# Fitting a minibinder to an archaeal heptose phosphatase

How can a small protein grip a surface that mixes oily side chains, aromatic rings, charges and exposed backbone? Burying nonpolar groups is favorable, but polar groups covered along the way need new partners. This is the problem posed by a site on archaeal D,D-heptose 1,7-bisphosphate phosphatase.

Target: MEWGGEIAFLDRDGVLNIGSEDYINGVSELHIYPESGQSVAKIRRAGFRVCIVTNQSPVGRGLWGHQVLASVNSALQKGLLMQDSDAHLDLILYSPYAPWEGAWSRKGRPGMLQAGRQLFDAAKEGGGVEHFDYGPDYTARDEGRSFMVGDRRADDEAGVAHGVRTFRCDGRIGLVDVLSRVLDDSDTGDY

Starting 65-residue binder: MKSYEITLKSDADSIFIEIKDLDLSPEELVEFLRKMVRADHEISGDEIDLDDIESDDDVEIREID

Structure prediction before any mutation:
């Protein structure tokens, strides 16, 4: 079935796995909510492609390297698929920057959402990535029923700035908190 | 369709990309990431030596099952 162009932008920590003020520093610290895989799968079966957008400042702070992050993200994908075989993460993007670096990719800003939209569009069209539109002058594209889910203010700000339906979930239970709402065609989100 | 993990090894940026149903080659993904890194640094005002992100030695591609 051909994908219709709608994207579920999801934060990682506090949405798919339990978050930590001390970061998720390795696979042993990753605790996936019991309902995350089923929730992702239902979103995908509803026609969305899933794009993880996560701020990961420990990389830019020098606490650990990209390989640690890759191992955590790989374990996340495997854990979701164990919960539901349709729970694929179609794209995972992260921003390694510390808050003080002012990066456009770091949520509250919409950089990773701008990137995800363009990558999915380029893949759908079968073309290259020569059209590149990123930054404060970004031209909004047709997002349809695309949405952002996060558990923190930065997520809400990024989703609103990108112009998608934006939902704040309870970081104690994650994505399932808002699952019925994101799948409701009439729900315009929290903002 | 294969999944890829792609990292630019510069001091500034990388993106972890796991792609299932995207029809993009690893080379196209690297090109996009390089453009994204350049744009991030131009927007933030940080100086970057563009040669540091255009070398093949600064790219790590890992195929993911």
């Amino acid at each position: 079935m051909e994908w219709g162009g709608e994207i579920a932008f999801l934060d990682r920590d506090g949405v798919l796995n339990i978050g930590s003020e001390d970061y998720i520093n390795g696979v042993s610290e990753l605790h996936i909510y019991p309902e995350s895989g089923q929730s992702v799968a239902k979103i995908r079966r509803a026609g969305f492609r899933v794009c993880i957008v996560t701020n990961q400042s420990p990389v830019g702070r020098g606490l650990w390297g990209h390989q640690v992050l890759a191992s955590v993200n790989s374990a996340l994908q495997k854990g979701l698929l164990m919960q539901d075989s349709d729970a694929h993460l179609d794209l995972i993007l992260y921003s390694p920057y510390a808050p003080w670096e002012g990066a456009w990719s770091r949520k509250g800003r919409p950089g990773m959402l701008q990137a995800g939209r363009q990558l999915f569009d380029a893949a759908k069209e079968g073309g290259g990535v020569e059209h590149f539109d990123y930054g404060p002058d970004y031209t909004a594209r047709d997002e349809g029923r695309s949405f952002m889910v996060g558990d923190r203010r930065a997520d809400d700000e990024a989703g609103v700035a990108h112009g998608v339906r934006t939902f704040r979930c309870d970081g104690r239970i994650g994505l399932v908190d808002v699952l019925s709402r994101v799948l409701d065609d009439s729900d315009t989100g929290d903002y | 369709m294969k999944s890829y993990e792609i990292t630019l090894k510069s001091d500034a940026d990388s993106i972890f990309i796991e792609i299932k149903d995207l029809d993009l080659s690893p080379e196209e993904l690297v090109e996009f990431l390089r453009k994204m890194v350049r744009a991030d640094h131009e927007i933030s005002g940080d100086e970057i030596d563009l040669d540091d992100i255009e070398s093949d030695d600064d790219v790590e591609i890992r195929e993911i099952d």

All structures and outcomes here are computed, and none has been tested experimentally. Each candidate is built from the incumbent, the best design so far, and compared with it. Substitutions are always in the binder, and target residues are labelled as such.

## 1. S14G + A39S

Binder S14 hydrogen-bonds to target H66, and A39 rests against target F132 and Y134. What happens when one shrinks and the other turns polar?

Prediction: The pair is tolerated, with no real gain, so the incumbent stays. G14 loses the hydrogen bond and S39 keeps only target Y134, suggesting that the lost contacts are dispensable here.

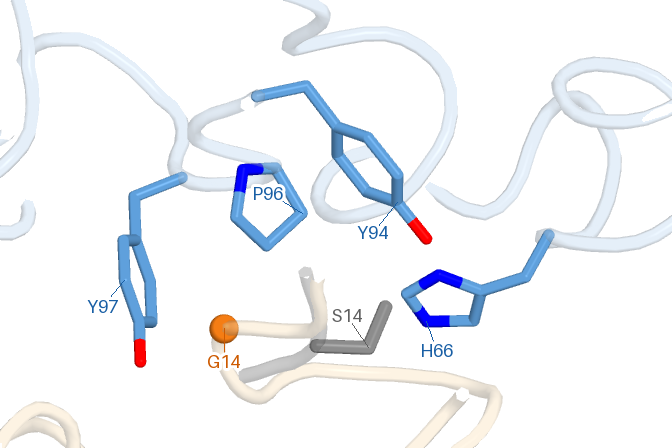
S14G near target H66, P96 and Y97, with the old side chain gray, the new one orange and target residues blue. Throughout, dashed lines are the polar contacts of just the one model drawn; only those that persist from model to model count as bonds in the text.

## 2. E5I + S14D + L24F + L29M

Binder L24 lies against target L119, A122 and A123, and S14 bonds to target H66. E5 and L29 graze the target. How does this mostly oilier set fare?

Prediction: It is a poorer predicted binder. F24 adds target V129, I5 meets target A70 and M29 meets target L119, but D14 lacks the hydrogen bond and contacts fade elsewhere. No single cause stands out.

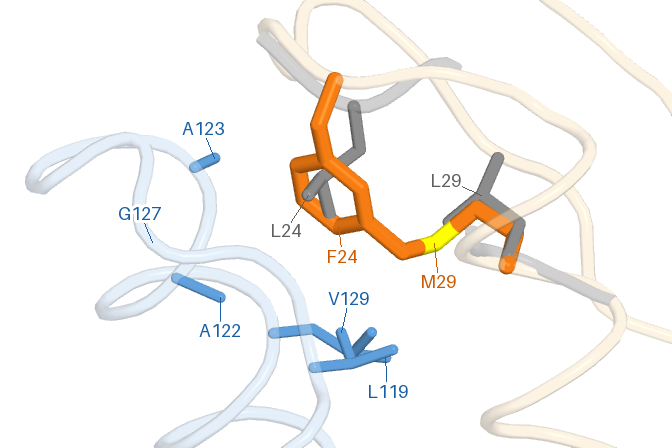
L24F and L29M beside target L119, A122, A123 and V129.

## 3. L24F + E28R

Binder L24 covers the same nonpolar patch, while E28 skims target G128 and V129. What do a ring and a charge reversal do?

Prediction: They are expected to hurt. R28 hydrogen-bonds to the backbone of target G127, but F24 reaches nothing new and binder F32 loses target Q118. The ring may crowd its neighbors.

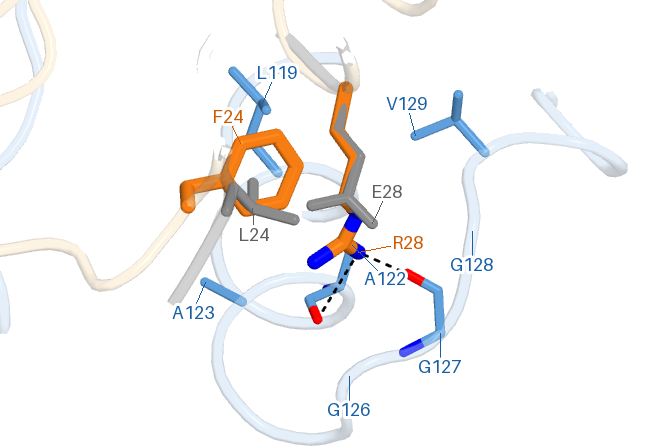
L24F and E28R near target L119, A123, G127 and V129.

## 4. T7L + D23F + K35V + H41M

Binder T7 touches target H66, and K35 lies along target F132 while bonding to the backbone of target V129. D23 and H41 are peripheral. Can all four become nonpolar?

Prediction: The set is severely damaging, and the model finds no reliable placement. Valine cannot supply lysine's hydrogen bond, which is one possible cause among several.

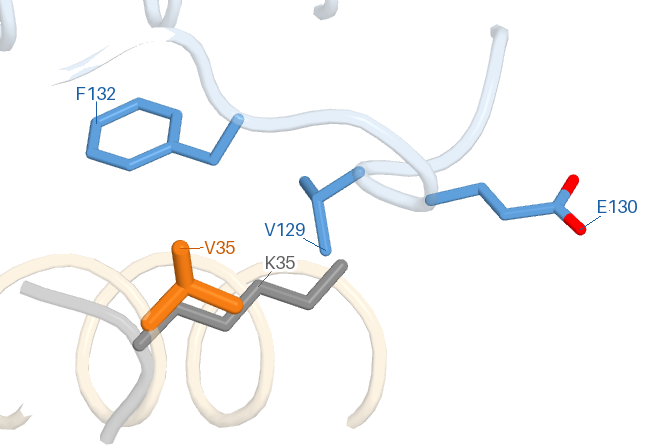
K35V by target V129, E130 and F132.

## 5. L8H + F32L

Binder L8 brushes target H66, while F32 nestles among target A115, Q118, L119, V129 and F132. How do histidine and leucine compare?

Prediction: This is a much poorer predicted binder, with no dependable docking position. Leucine may underfill the hollow, though histidine could also disturb the binder's first strand.

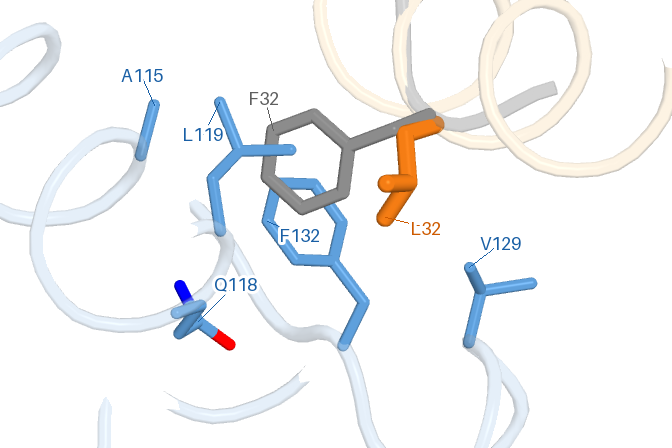
F32L amid target A115, L119, V129 and F132.

## 6. I19T + D40E

Binder I19 contacts target L91. D40 hydrogen-bonds to target S105, Y134 and the backbone of W104 and S105. What follows from a polar strand residue and a longer acid?

Prediction: The pair is advantageous and gives a new incumbent. T19 largely releases target L91, while E40 keeps the hydrogen bonds and also leans against target Y97, A103 and W104. Its extra methylene plausibly improves the fit.

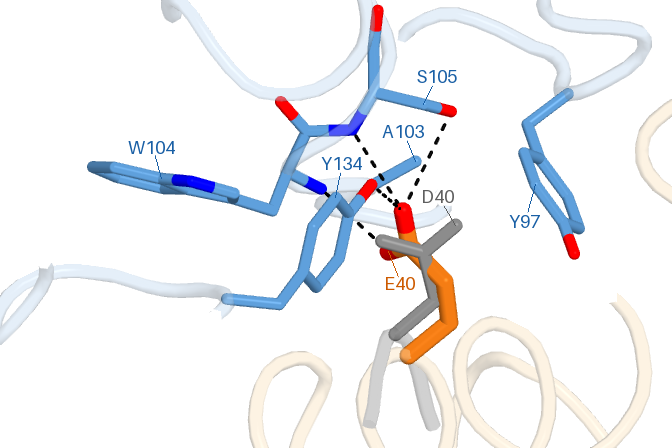
D40E among target Y97, W104, S105 and Y134.

## 7. E5R + E60A

Binder E5 and E60 only graze target A70 and Q67, respectively. Does replacing these acids matter?

Prediction: It is expected to help, and both substitutions carry forward. R5 settles against target A70, A60 makes no lasting contact, and binder S14 loses its hydrogen bond. These contacts explain little, though reduced negative charge may suit this acidic target.

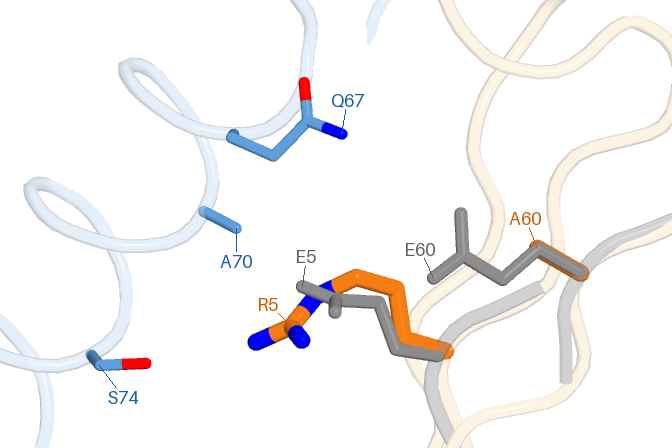
E5R and E60A near target Q67, A70 and S74.

## 8. S10D + D11W + L24F + L29R

Binder L24 sits on its nonpolar patch, S10 and L29 skim target H66 and L119, and D11 stays clear. What do added rings and charges bring?

Prediction: The candidate is a far poorer predicted binder, and its pose shifts. F24 retains the patch, but the other new residues find no steady partner. Arginine may be ill-suited beside oily target L119.

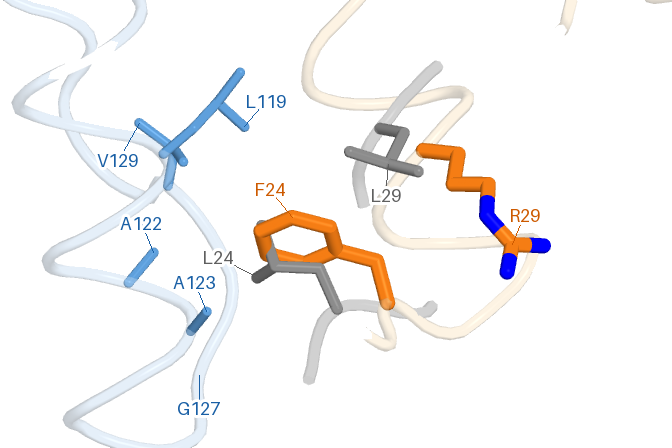
L24F and L29R by target L119, A122 and A123.

## 9. L22F + D23S + E28Y + F32N

Binder L22 touches target F120 and A123, F32 fills its hollow, and D23 and E28 sit at the margins. Can the aromatic bulk be redistributed?

Prediction: The set is highly damaging. F22 reaches target W3 and R49 and Y28 meets target L119, but N32 keeps only target F132. A small amide probably fills that hydrophobic space badly.

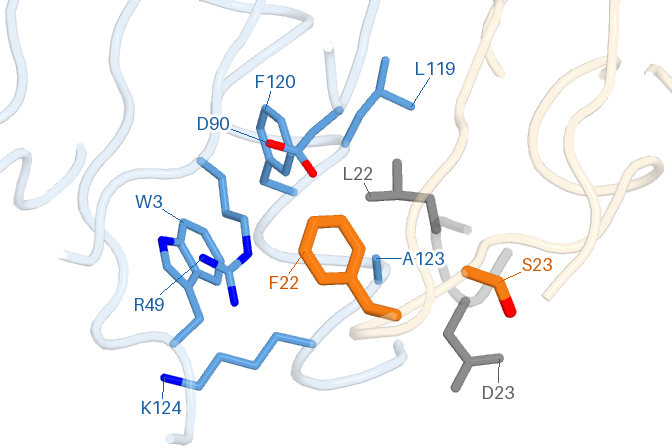
L22F and D23S near target W3, R49, F120 and A123.

## 10. E28D + E31D + E47F + I48F

Binder E28 and E31 adjoin target V129, E47 touches target E101, and I48 touches target Y97, E101 and A103. What about shorter acids and two rings?

Prediction: They are tolerated, leaving the incumbent in place. F47 gains target Y97 as F48 disengages, and D28 meets target G128 as D31 withdraws. Gains and losses may cancel.

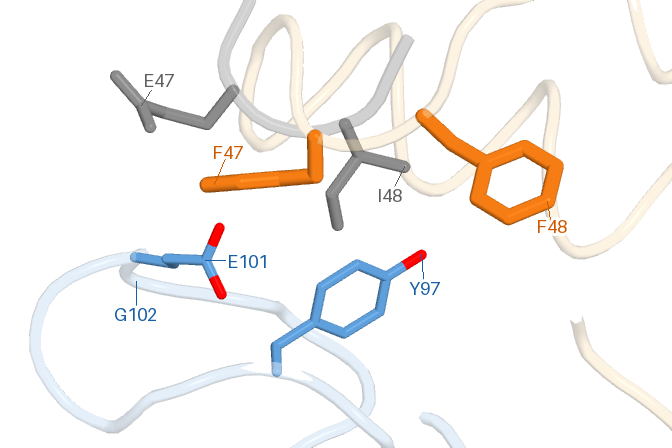
E47F and I48F near target Y97 and E101, with the old binder laid onto the new pose.

## 11. D11H + I15T + F16H + E18A

On the binder's second strand, I15 contacts target Y97 and S105, F16 contacts target Y94, and E18 pairs backbones with target I92. D11 has no steady partner. How does the strand respond?

Prediction: The substitutions are expected to hurt badly. None holds a lasting contact, and the bond to target I92 disappears, suggesting that the strand peels away.

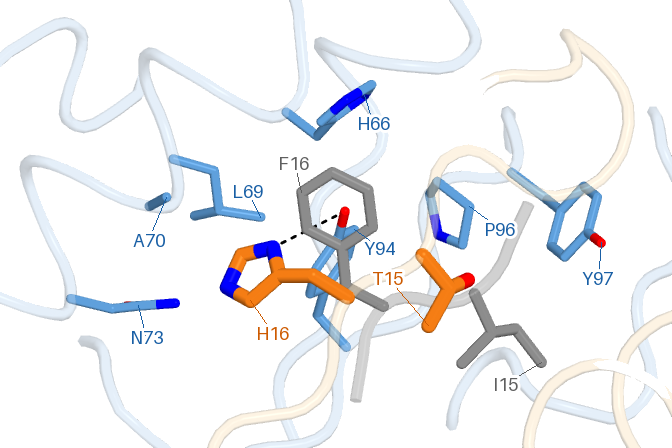
I15T and F16H near target H66, Y94, P96 and Y97.

## 12. D21N + I43Y

Binder D21 has no steady contact, while I43 lies against target W104, Y134 and P136. How do an amide and a tyrosine fare?

Prediction: The pair is strongly damaging. N21 makes only glancing contacts, and Y43 moves toward target G135 and P136. Leaving target W104 may contribute, as may binder M36 losing target Y134.

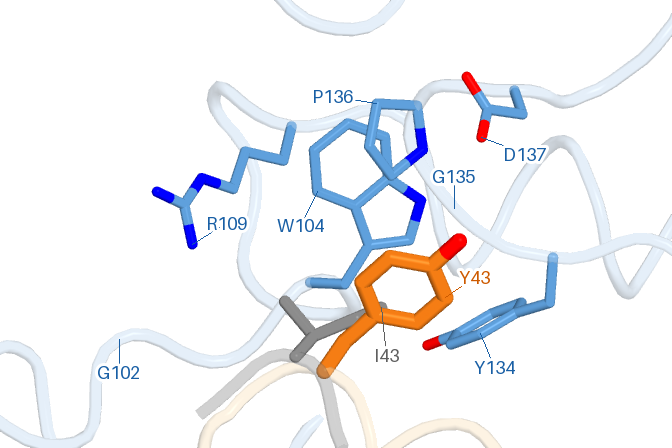
I43Y beside target W104, Y134, G135 and P136.

## 13. S14L + E28A + E31R + E47I

Binder E31 touches target V129 and E47 touches target E101, while S14 and E28 make faint contacts. What comes of replacing the serine and three acids?

Prediction: A much poorer predicted binder results. I47 adds target Y97 and A103, but binder I15 loses target Y97 and S105, and the other new residues hardly engage. Shedding negative charge evidently does not suffice.

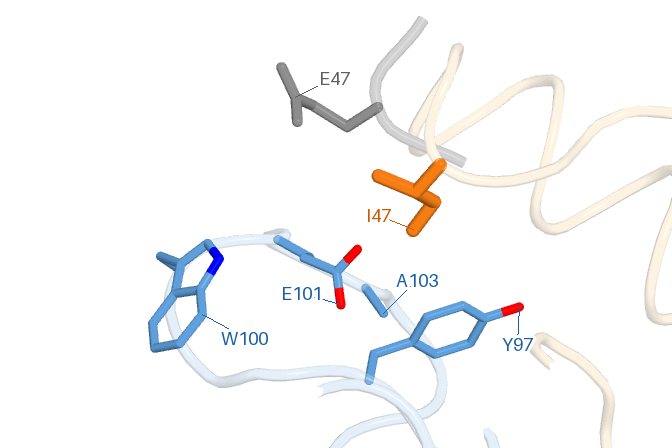
I47 from E47I near target Y97, E101 and A103.

## 14. F16Q + M36Y + S44R + D57A

Binder F16 rests on target Y94, M36 on target A115, F132 and Y134, and S44 skims target E101. D57 has no steady contact. What does this mixture do?

Prediction: It yields a better predicted binder, the new incumbent. Q16 forms a backbone hydrogen bond to target Y94, Y36 adds target S105, and R44 makes a salt bridge with target E101 while lying along Y97. Better filling and charge pairing probably share the credit.

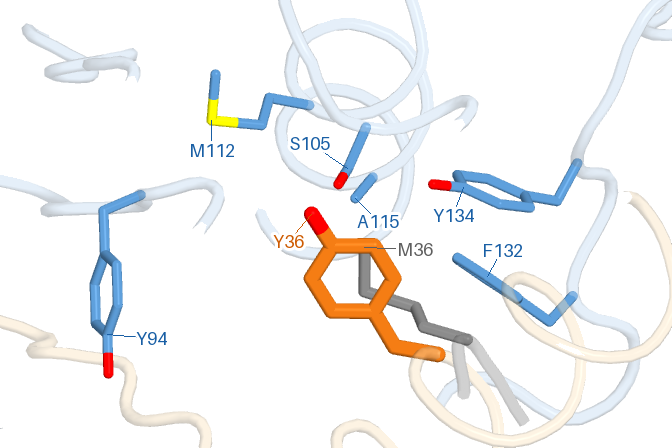
M36Y among target S105, A115, F132 and Y134.

## 15. S14Q + D23V

Binder S14 again hydrogen-bonds to target H66, and D23 brushes target A123. Are glutamine and valine suitable here?

Prediction: They are expected to hurt. Q14 bonds to target H66 through backbone instead, and V23 gains nothing. Binder R44 loses its salt bridge and E28 its bond to target G128, perhaps through a small repositioning.

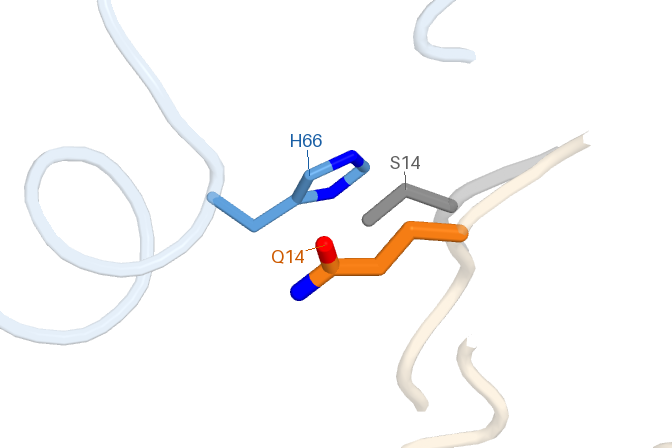
S14Q beside target H66.

## 16. E18S + L22R + L24K + E40D

Binder L22 and L24 flank target L119 and A123, E18 pairs with target I92, and E40 bonds around target W104. What if the leucines become charged and the acids shorter or neutral?

Prediction: The set is very damaging. R22 disengages, K24 loses target L119, and S18 pairs with target D90 instead, suggesting a slipped strand. D40 still hydrogen-bonds, so charge on the oily patch seems the likelier problem.

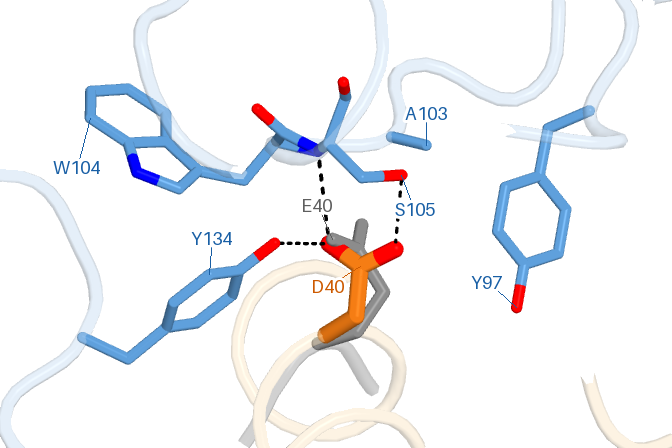
E40D among target A103, W104, S105 and Y134.

## 17. D21N + I43Y

Binder D21 remains unengaged, and I43 now touches target W104, Y134 and G135. How does this pair fare on the current incumbent?

Prediction: This time it is tolerated, though not adopted. N21 stays free, and Y43 keeps target W104 while reaching P136. Retaining the tryptophan contact may explain the contrast with candidate 12.

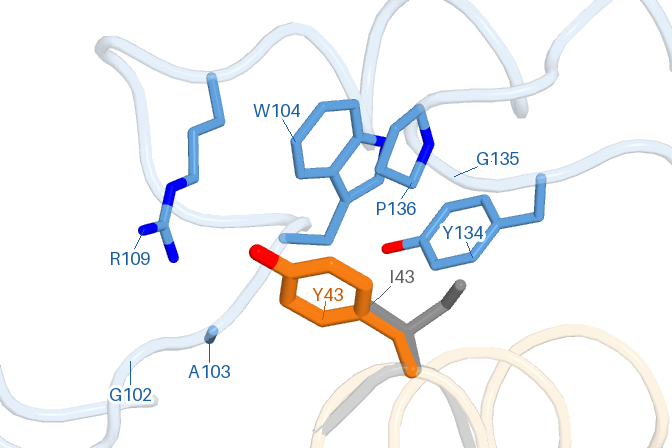
I43Y near target W104, Y134 and P136.

## 18. T7N + Y36V

Binder T7 touches target H66, while Y36 spans target S105, A115, F132 and Y134. Can asparagine and valine take their places?

Prediction: They are expected to hurt greatly. N7 only grazes target H66, and V36 loses target S105 and A115. Valine probably lacks the reach of methionine or tyrosine.

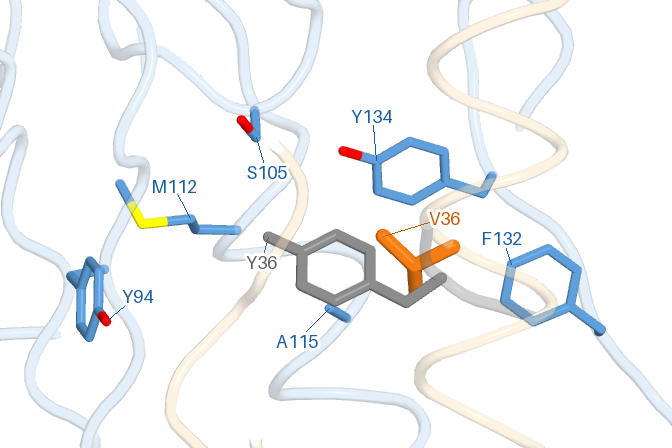
Y36V amid target S105, A115, F132 and Y134.

## What this target wants

Candidate 14, which also carries the substitutions of candidates 6 and 7, is the best design. It is a far better predicted binder than the start, with a confidently modelled interface.

Final binder: MKSYRITLKSDADSIQIETKDLDLSPEELVEFLRKYVRAEHEIRGDEIDLDDIESDADVAIREID

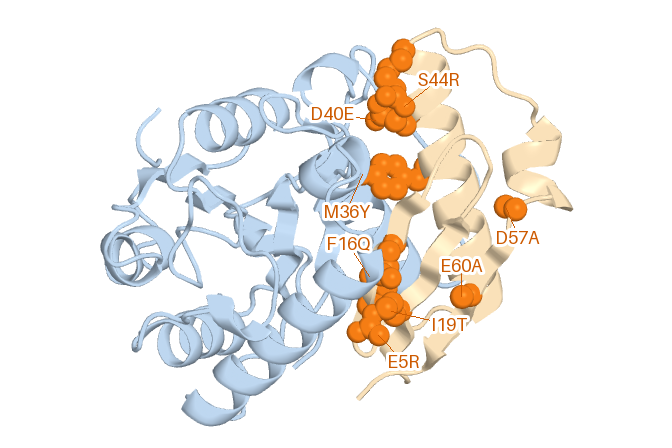
The final complex, with the target pale blue, the binder pale orange and side chains that differ from the start as orange spheres.

Substitutions came in groups, so individual roles remain inferences. The predictions favor a binder strand whose positions 16, 18 and 20 pair with the backbone of target Y94, I92 and D90. They also favor leucines at binder 22 and 24 around target L119 and A123, phenylalanine at 32, and a large side chain at 36 reaching target A115 and Y134.

Polar contacts complete the modelled interface. Binder K35 bonds to the backbone of target V129, E40 bonds around target W104, and R44 pairs with target E101. Binder 43 seems to need a hydrophobic side chain that stays against target W104.

The predictions argue against shrinking binder 32 or 36, charging the leucine patch, enlarging 24 to phenylalanine, or loosening the paired strand. Extra hydrophobic contact at the margins brings no dependable predicted gain.